A lone tryptophan lies among the aromatic side chains on the strands of the target, a cold-shock protein from Pseudomonadota. Proteins of this family use that face to hold single-stranded nucleic acids.

Target sequence: MSTGIVKWFNSTKGYGFIQPDDGSADVFLHISAVERAGMSNIGEGKKVSFDVERGRTGKTAAVNLTAL

The starting design is a minibinder of 93 residues: SKYEYDFILDKANGMKSVIKNAGKMSKKEVKNDLRTDVGALYAKDAYEVPFSPDISALVDKLFAAATKDDIDYDEMYALAEELEAVANAEEAQ

Predicted complex (target, then binder):
């Protein structure tokens, strides 16, 4: 479990980035993670908790998103 | 497929165009436009149909470059040119 702040999110494009609180590299946020959390959008500056999942291509993205 | 390579080339050209016109744009506008194009590539590779390993690695480099607070335009332009070259070479096969 990690925490961070939504750095940027474009609901029309369907993605954005989270800036982790621990100063690690920004994490890709896909709209599917936002929708699974019961939201249709999420604002810049919103505090969140999340996990980082690595897919088959080695790409990482936020999962298990919760607005704090 | 031809549509996959058209998509990749469109985003690479878009990034190069944004950088060429950066002097006529605010820093925030440039940053947002570059991140939009990189995000589109990243999303397609991760959530739709994965690109080739060579293209996927370049998309990872572009993502890292585009998410810096102070984007290195020369670095991003070079990566976009490499992405074009690799995509054109793969499409020609």
């Amino acid at each position: 479990m990690s925490t961070g702040i939504v750095k940027w999110f474009n609901s029309t494009k369907g993605y954005g980035f989270i800036q982790p609180d621990d100063g690690s590299a920004d994490v890709f946020l896909h709209i599917s993670a936002v929708e699974r959390a019961g939201m249709s959008n999420i604002g810049e500056g919103k505090k969140v908790s999340f996990d980082v999942e690595r897919g088959r291509t080695g790409k990482t993205a936020a999962v298990n998103l919760t607005a704090l | 497929s031809k549509y996959e390579y058209d998509f990749i080339l469109d985003k690479a050209n878009g990034m190069k165009s944004v950088i060429k016109n950066a002097g006529k744009m605010s820093k925030k506008e440039v940053k947002n436009d570059l991140r939009t194009d990189v995000g589109a590539l990243y999303a397609k590779d991760a959530y739709e149909v994965p690109f080739s390993p060579d293209i996927s690695a370049l998309v990872d480099k572009l993502f890292a470059a585009a998410t810096k607070d102070d984007i290195d335009y020369d670095e991003m332009y070079a990566l976009a040119e490499e992405l074009e070259a690799v995509a054109n070479a793969e499409e020609a096969q």

Its second and third helices meet the target's strands and adjoining loops. All structures and binding outcomes here are computed predictions, not measurements. Each trial is compared with the parent sequence, meaning the best design up to that point.

## Trial 1: D54K

D54K reverses a charge in binder helix 3, where Asp54 has no persistent contact with the target. Predicted affinity is essentially unchanged, and the parent sequence stays. The lysine finds no lasting partner either, which probably explains the indifference.

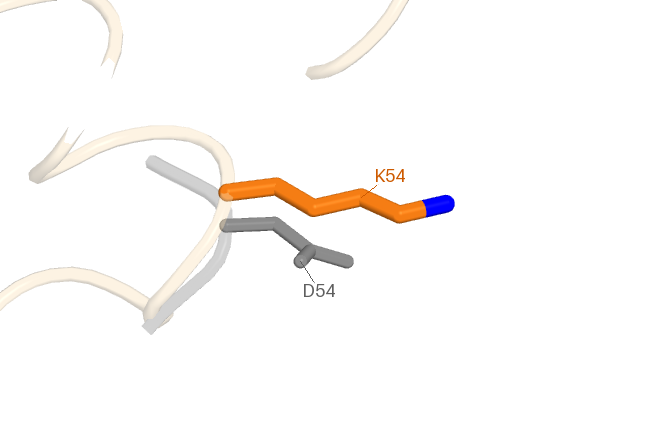
D54K, with the old side chain gray and the new one orange; target residues, blue in close-ups, are too distant to appear here. Each close-up shows one of several predicted models, with close polar atoms joined by dashes; some don't hold up in repeat predictions, and the text doesn't count them.

## Trial 2: Y47E

Tyr47, in binder helix 2, rests against target Phe28, His30 and Ala61. With Y47E, predicted affinity falls sharply, and no reliable complex is obtained. A carboxylate is probably a poor substitute for a broad ring on this largely uncharged patch.

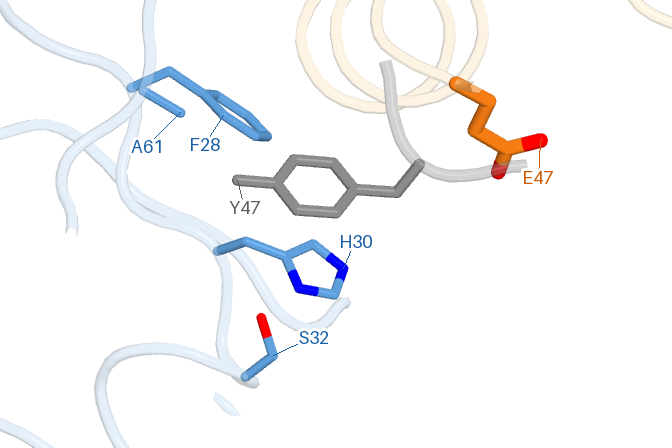
Y47E beside target Phe28, His30, Ser32 and Ala61.

## Trial 3: D45W and Y47Q

D45W replaces a helix 2 aspartate that lies against target Lys59 and forms a salt bridge with it, while Y47Q replaces the ring beside target Phe28, His30 and Ala61. Predicted binding is much weaker, with no dependable placement of the binder. Loss of the charge pair, the ring or both could be responsible.

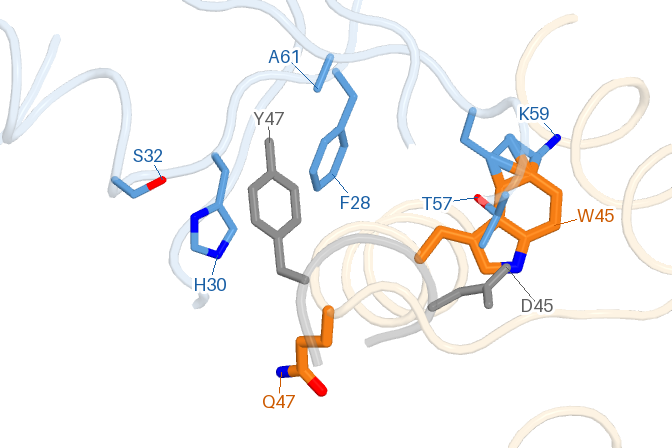
D45W and Y47Q with target Phe28, His30, Ser32, Thr57, Lys59 and Ala61.

## Trial 4: T67G

T67G removes the side chain of binder Thr67 in helix 3, a residue that touches target Asp26 and makes a backbone hydrogen bond to target Lys7. Predicted affinity rises, and the change enters the parent sequence.

Glycine keeps the backbone bond. Binder Asn32 now hydrogen-bonds to target Trp8, binder Arg35 leans on the same ring, and binder Phe63 reaches target Asp26. Binder Ala43 loses its packing against target Phe28, and binder Asp69 its salt bridge to target Lys7. The gain may come from a small resettling toward the tryptophan.

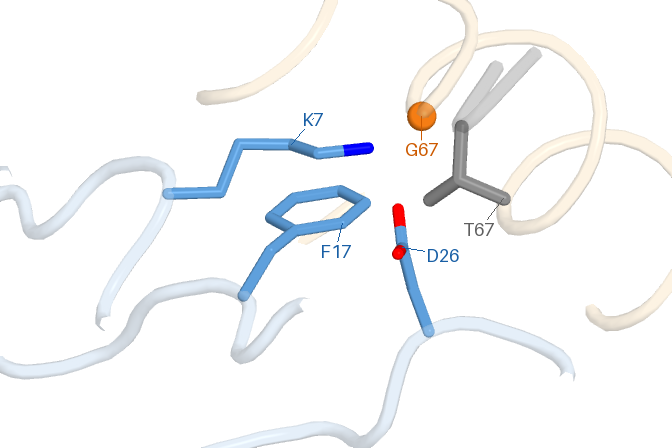
T67G near target Lys7, Phe17 and Asp26.

## Trial 5: Y47F

Y47F takes only the hydroxyl from binder Tyr47, which now contacts target Phe28 and His30. The predicted effect is strongly negative, and the binding mode becomes uncertain. The hydroxyl appears to matter, although the modelled contacts show no hydrogen bond to the target that would explain why.

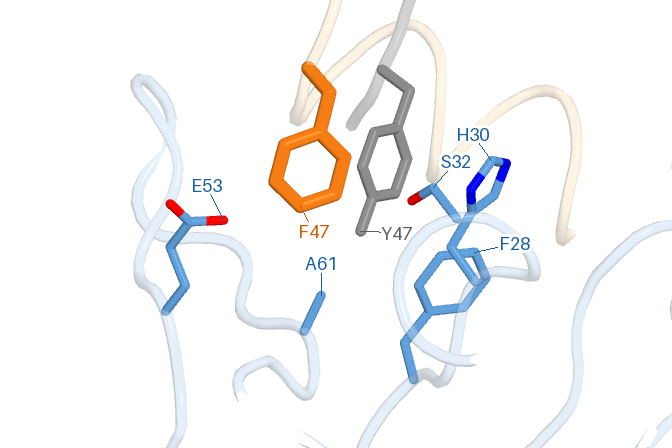
Y47F among target Phe28, His30, Ser32, Glu53 and Ala61.

## Trial 6: F63L

In helix 3, F63L exchanges a ring lying against target Phe17, Asp26 and Phe28 for a branched aliphatic group. Predicted affinity is far lower, and no credible complex emerges. Leucine is hydrophobic but probably lacks the reach and flat shape that suit the target's phenylalanines.

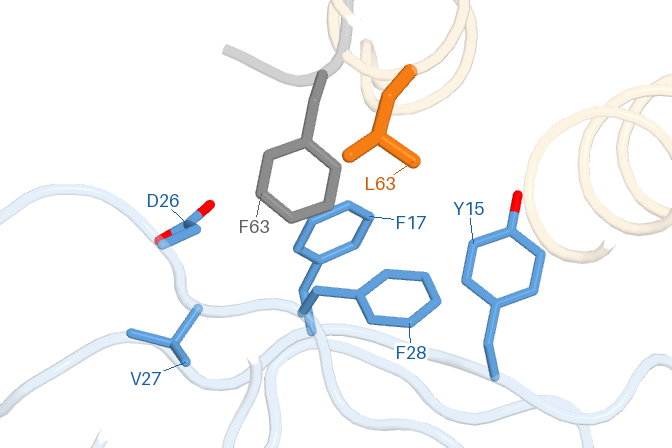
F63L with target Tyr15, Phe17, Asp26, Val27 and Phe28.

## Trial 7: D60S

Binder Asp60, in helix 3, forms a salt bridge with target Lys59. After D60S, predicted binding is weaker, and the change is dropped. Serine hydrogen-bonds to the lysine, while binder Arg35 and Ala43 gain packing against target Lys7 and Phe28, respectively. These contacts apparently do not make up for the lost charge pair.

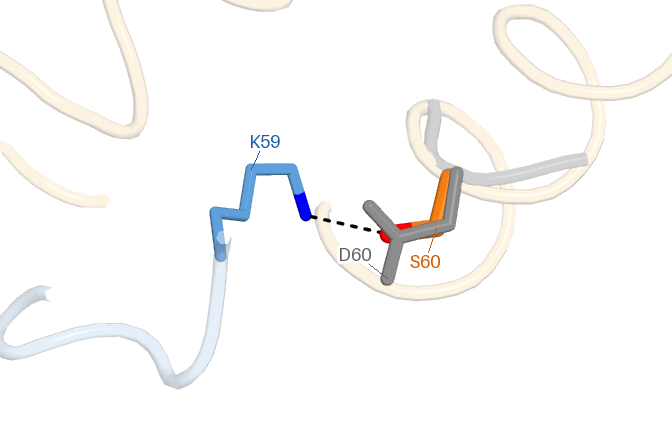
D60S next to target Lys59.

## Trial 8: A46K

A46K puts a long, positive side chain in place of a helix 2 alanine that touches target Lys59. Predicted affinity falls steeply, leaving no trustworthy contacts to examine. Repulsion is a plausible cause, since the new charge would lie near target Lys59 and Arg54.

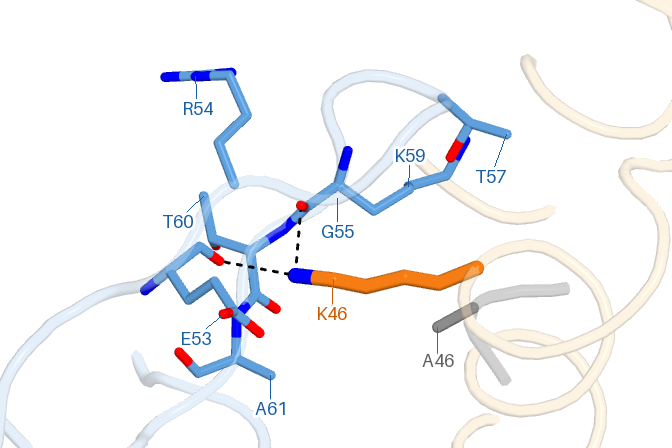
A46K amid target Glu53, Arg54, Gly55, Thr57, Lys59, Thr60 and Ala61.

## Trial 9: Y47N

Y47N substitutes a short amide for the binder tyrosine that meets target Phe28 and His30. Much weaker binding is predicted, without a well-defined complex. Taken with Y47F, this suggests that neither a polar group nor a ring suffices alone.

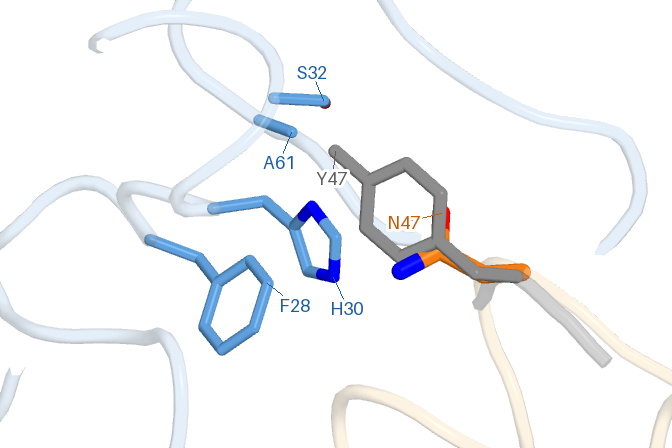
Y47N facing target Phe28, His30, Ser32 and Ala61.

## Trial 10: E48Q

E48Q neutralizes binder Glu48, a helix 2 residue with no consistent target contact. Predicted affinity is much lower, and the binder cannot be placed reliably. The interface contacts do not explain this result.

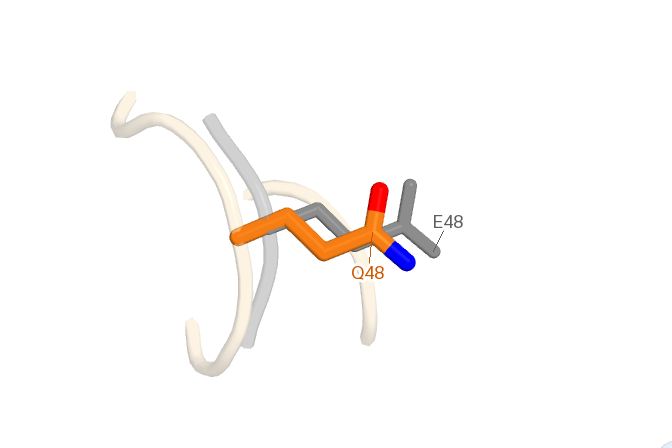
E48Q, with no target residue near enough to show.

## Trial 11: A43G

Binder Ala43, in helix 2, only grazes target Tyr15 and Phe28, and A43G deletes its methyl group. The predicted effect is large and negative, with no convincing bound arrangement. Glycine may destabilize the helix or leave a gap beside the target's rings.

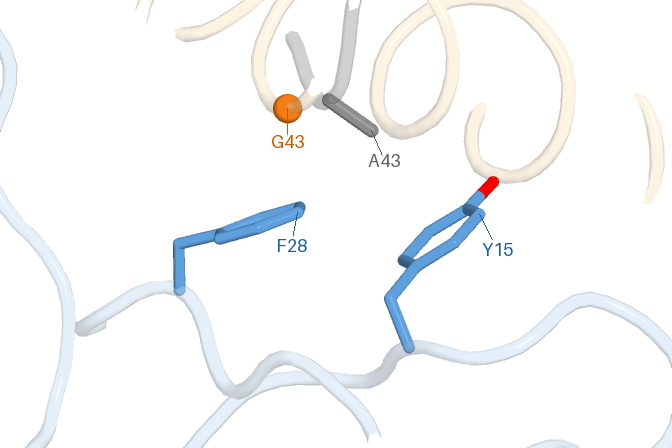
A43G beside target Tyr15 and Phe28.

## Trial 12: Y42A

Y42A truncates a helix 2 tyrosine that lies against target Phe28 and Lys59 and hydrogen-bonds to the backbone of target Thr60. Predicted affinity falls by a wide margin, and the complex is no longer well defined. Alanine can supply neither the ring's packing nor its polar bond, and both losses may contribute.

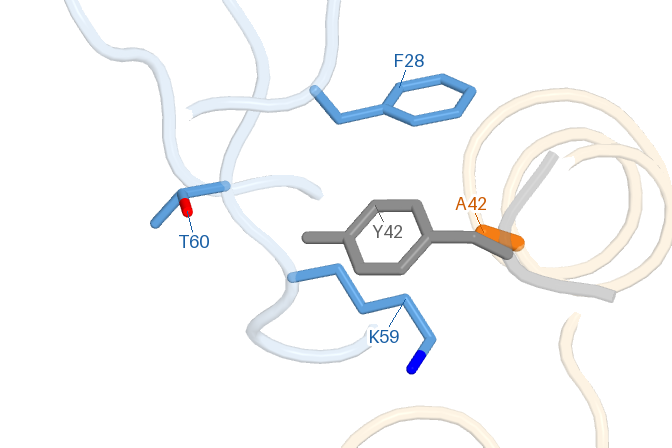
Y42A with target Phe28, Lys59 and Thr60.

## Trial 13: E48D

E48D keeps the charge of binder Glu48, which lacks a regular target partner, but shortens it by a methylene. Predicted binding is far weaker, with no dependable orientation. Charge alone is evidently insufficient. Glutamate may support the binder's own structure, but the contacts account for neither this result nor that of E48Q.

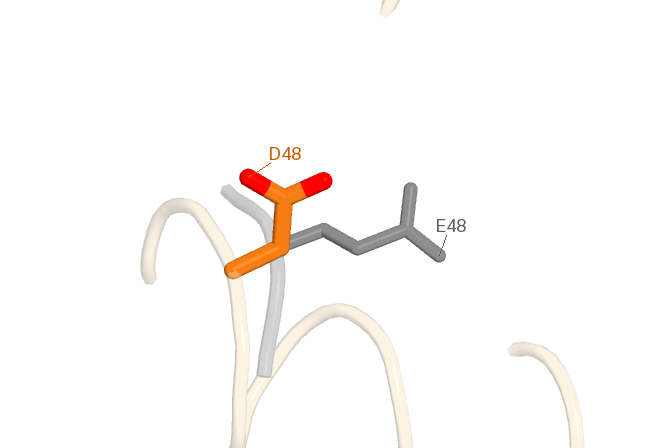
E48D, with no target residue within drawing distance.

## Trial 14: F63W

F63W enlarges the binder ring that meets target Phe17, Asp26 and Phe28. A large fall in predicted affinity follows, and no reliable interface remains. Since leucine also fares badly, the position seems to select for phenylalanine's size and shape.

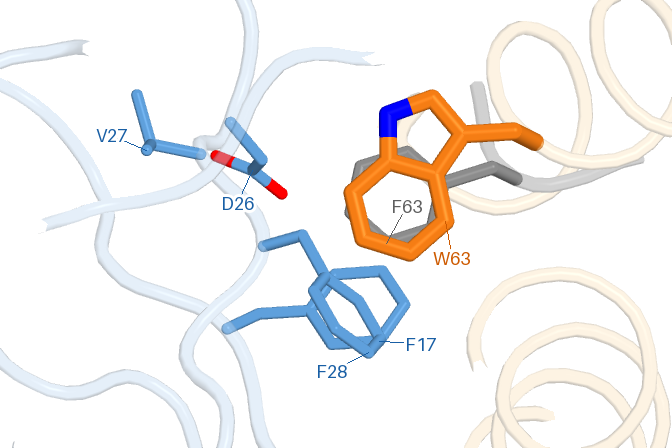
F63W against target Phe17, Asp26, Val27 and Phe28.

## Trial 15: N32D and G39A

Both changes lie in binder helix 2. N32D puts a charge on a residue that hydrogen-bonds to target Trp8, and G39A adds a methyl where glycine brushes target Tyr15 and Phe28. Predicted affinity is higher, and both are carried forward.

Binder Asp32 retains the hydrogen bond. Binder Ala39 and Ala40 now sit against target Tyr15, and binder Ala43 against target Phe28, while the backbone bonds from binder Thr36 and Ala40 to that tyrosine disappear. Closer nonpolar packing, a steadier helix or a stronger hydrogen-bond acceptor could each help, so neither change can take the credit alone.

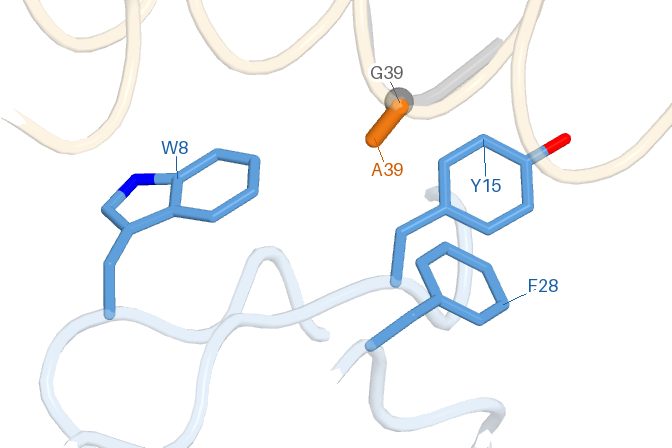
G39A near target Trp8, Tyr15 and Phe28.

## Trial 16: G67T

G67T restores threonine in helix 3, where binder Gly67 offers only a backbone hydrogen bond to target Lys7. Predicted binding is stronger, and threonine returns to the parent sequence. It keeps that bond and touches target Phe17 and Asp26, and binder Asp69 regains its salt bridge with target Lys7.

The opposite change is favorable in trial 4, so the preference depends on context. With N32D and G39A present, the binder may sit so that threonine fits without costing the contacts at target Trp8.

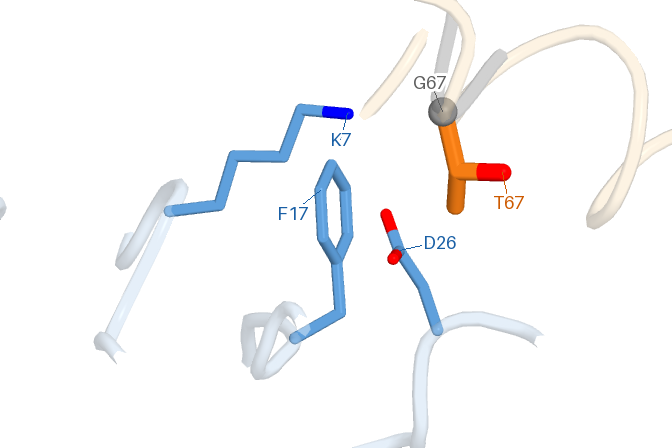
G67T alongside target Lys7, Phe17 and Asp26.

## Trial 17: T67W

T67W places an indole where binder Thr67 touches target Phe17 and Asp26 and bonds through the backbone to target Lys7. Predicted affinity falls markedly. The tryptophan lies on target Tyr15 and Phe17, and the binder shifts.

Binder Asp33 gains a salt bridge to target Lys13, and binder Ala39 meets target Phe28. However, binder Arg35 leaves target Trp8 and Phe17 for Tyr15, and binder Asp32 loses its bond to target Trp8. The bulky ring probably displaces helix 2 from a more favorable seat.

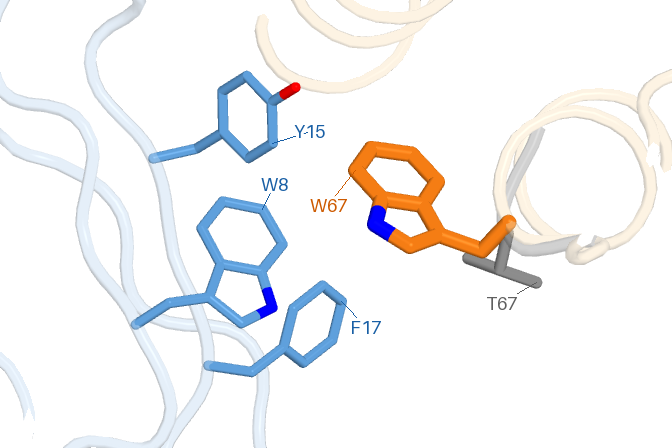
T67W with target Trp8, Tyr15 and Phe17, the old binder overlaid on the new pose.

## Trial 18: A46F

A46F adds a ring to binder Ala46 in helix 2, whose only partner is target Lys59. The predicted effect is positive, and the change is kept. Phenylalanine spreads across target Glu53, Arg54, Gly55, Lys59, Thr60 and Ala61. Target Thr57 loses contact with binder Pro50, but now touches binder Asp45 and hydrogen-bonds to both it and binder Ser56. The neutral ring seems to fill space beside the target loop without the repulsion that lysine would bring.

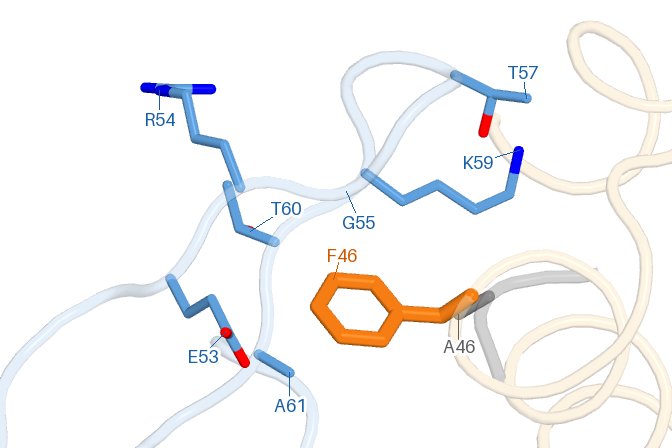
A46F amid target Glu53, Arg54, Gly55, Thr57, Lys59, Thr60 and Ala61.

## Trial 19: R35K and D60V

R35K alters the helix 2 arginine that lies on target Trp8 and Phe17, close to the like charge of target Lys7. D60V replaces the helix 3 aspartate that touches and pairs with target Lys59. Predicted binding is much weaker, and neither change is retained.

Both new side chains preserve the packing, but the salt bridge from position 60 is gone, as are the contacts of binder Asp45 and Ser56 with target Thr57. A cost from losing the carboxylate would agree with D60S, though loss of arginine's flat guanidinium group may also contribute.

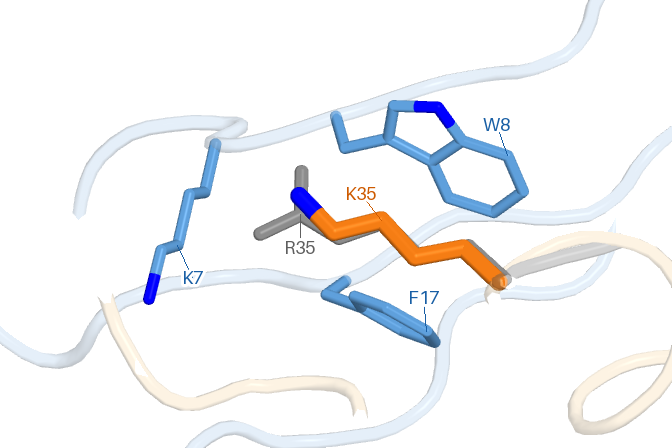
R35K beside target Lys7, Trp8 and Phe17.

## Final design

The best design overall comes from trial 18: SKYEYDFILDKANGMKSVIKNAGKMSKKEVKDDLRTDVAALYAKDFYEVPFSPDISALVDKLFAAATKDDIDYDEMYALAEELEAVANAEEAQ

It differs from the start by N32D, G39A and A46F. Its predicted affinity is far higher, and its interface is modelled with confidence.

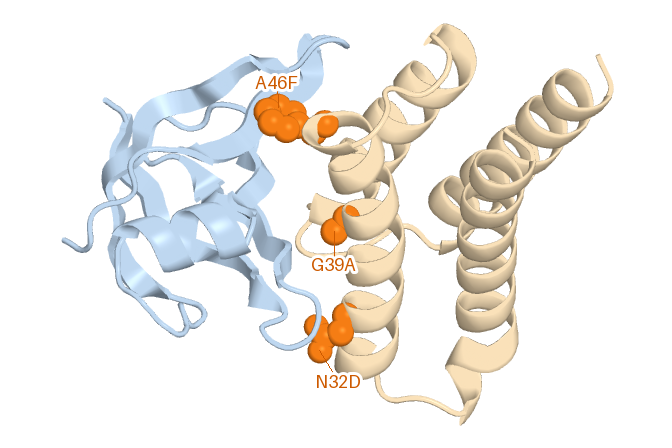
The whole final complex, with the target pale blue, the binder pale orange and the side chains that differ from the start as orange spheres.

## What the target wants from a binder

The predictions favor closely fitted aromatic rings around target Phe28, supplied by binder Tyr42, Tyr47 and Phe63. Every replacement tried at these positions is strongly unfavorable, even Y47F and F63W. Alanines at binder positions 39 and 43 suit the close approach to target Tyr15 and Phe28, and binder Phe46 extends the packing along the target segment from Glu53 to Ala61.

Around this core, the favored design pairs binder Asp45 and Asp60 with target Lys59, and binder Asp69 with target Lys7, while binder Asp32 and Arg35 engage target Trp8. Of these, only Asp60 is tested alone. Binder position 67 suits a small residue, with threonine preferred once Asp32 and Ala39 are present.

On the binder, the predictions disfavor lysine at 46, glycine at 43, tryptophan at 67 and loss of the negative charge at 60. They also favor keeping Glu48, which shows that a residue without a lasting target contact is not necessarily free to change.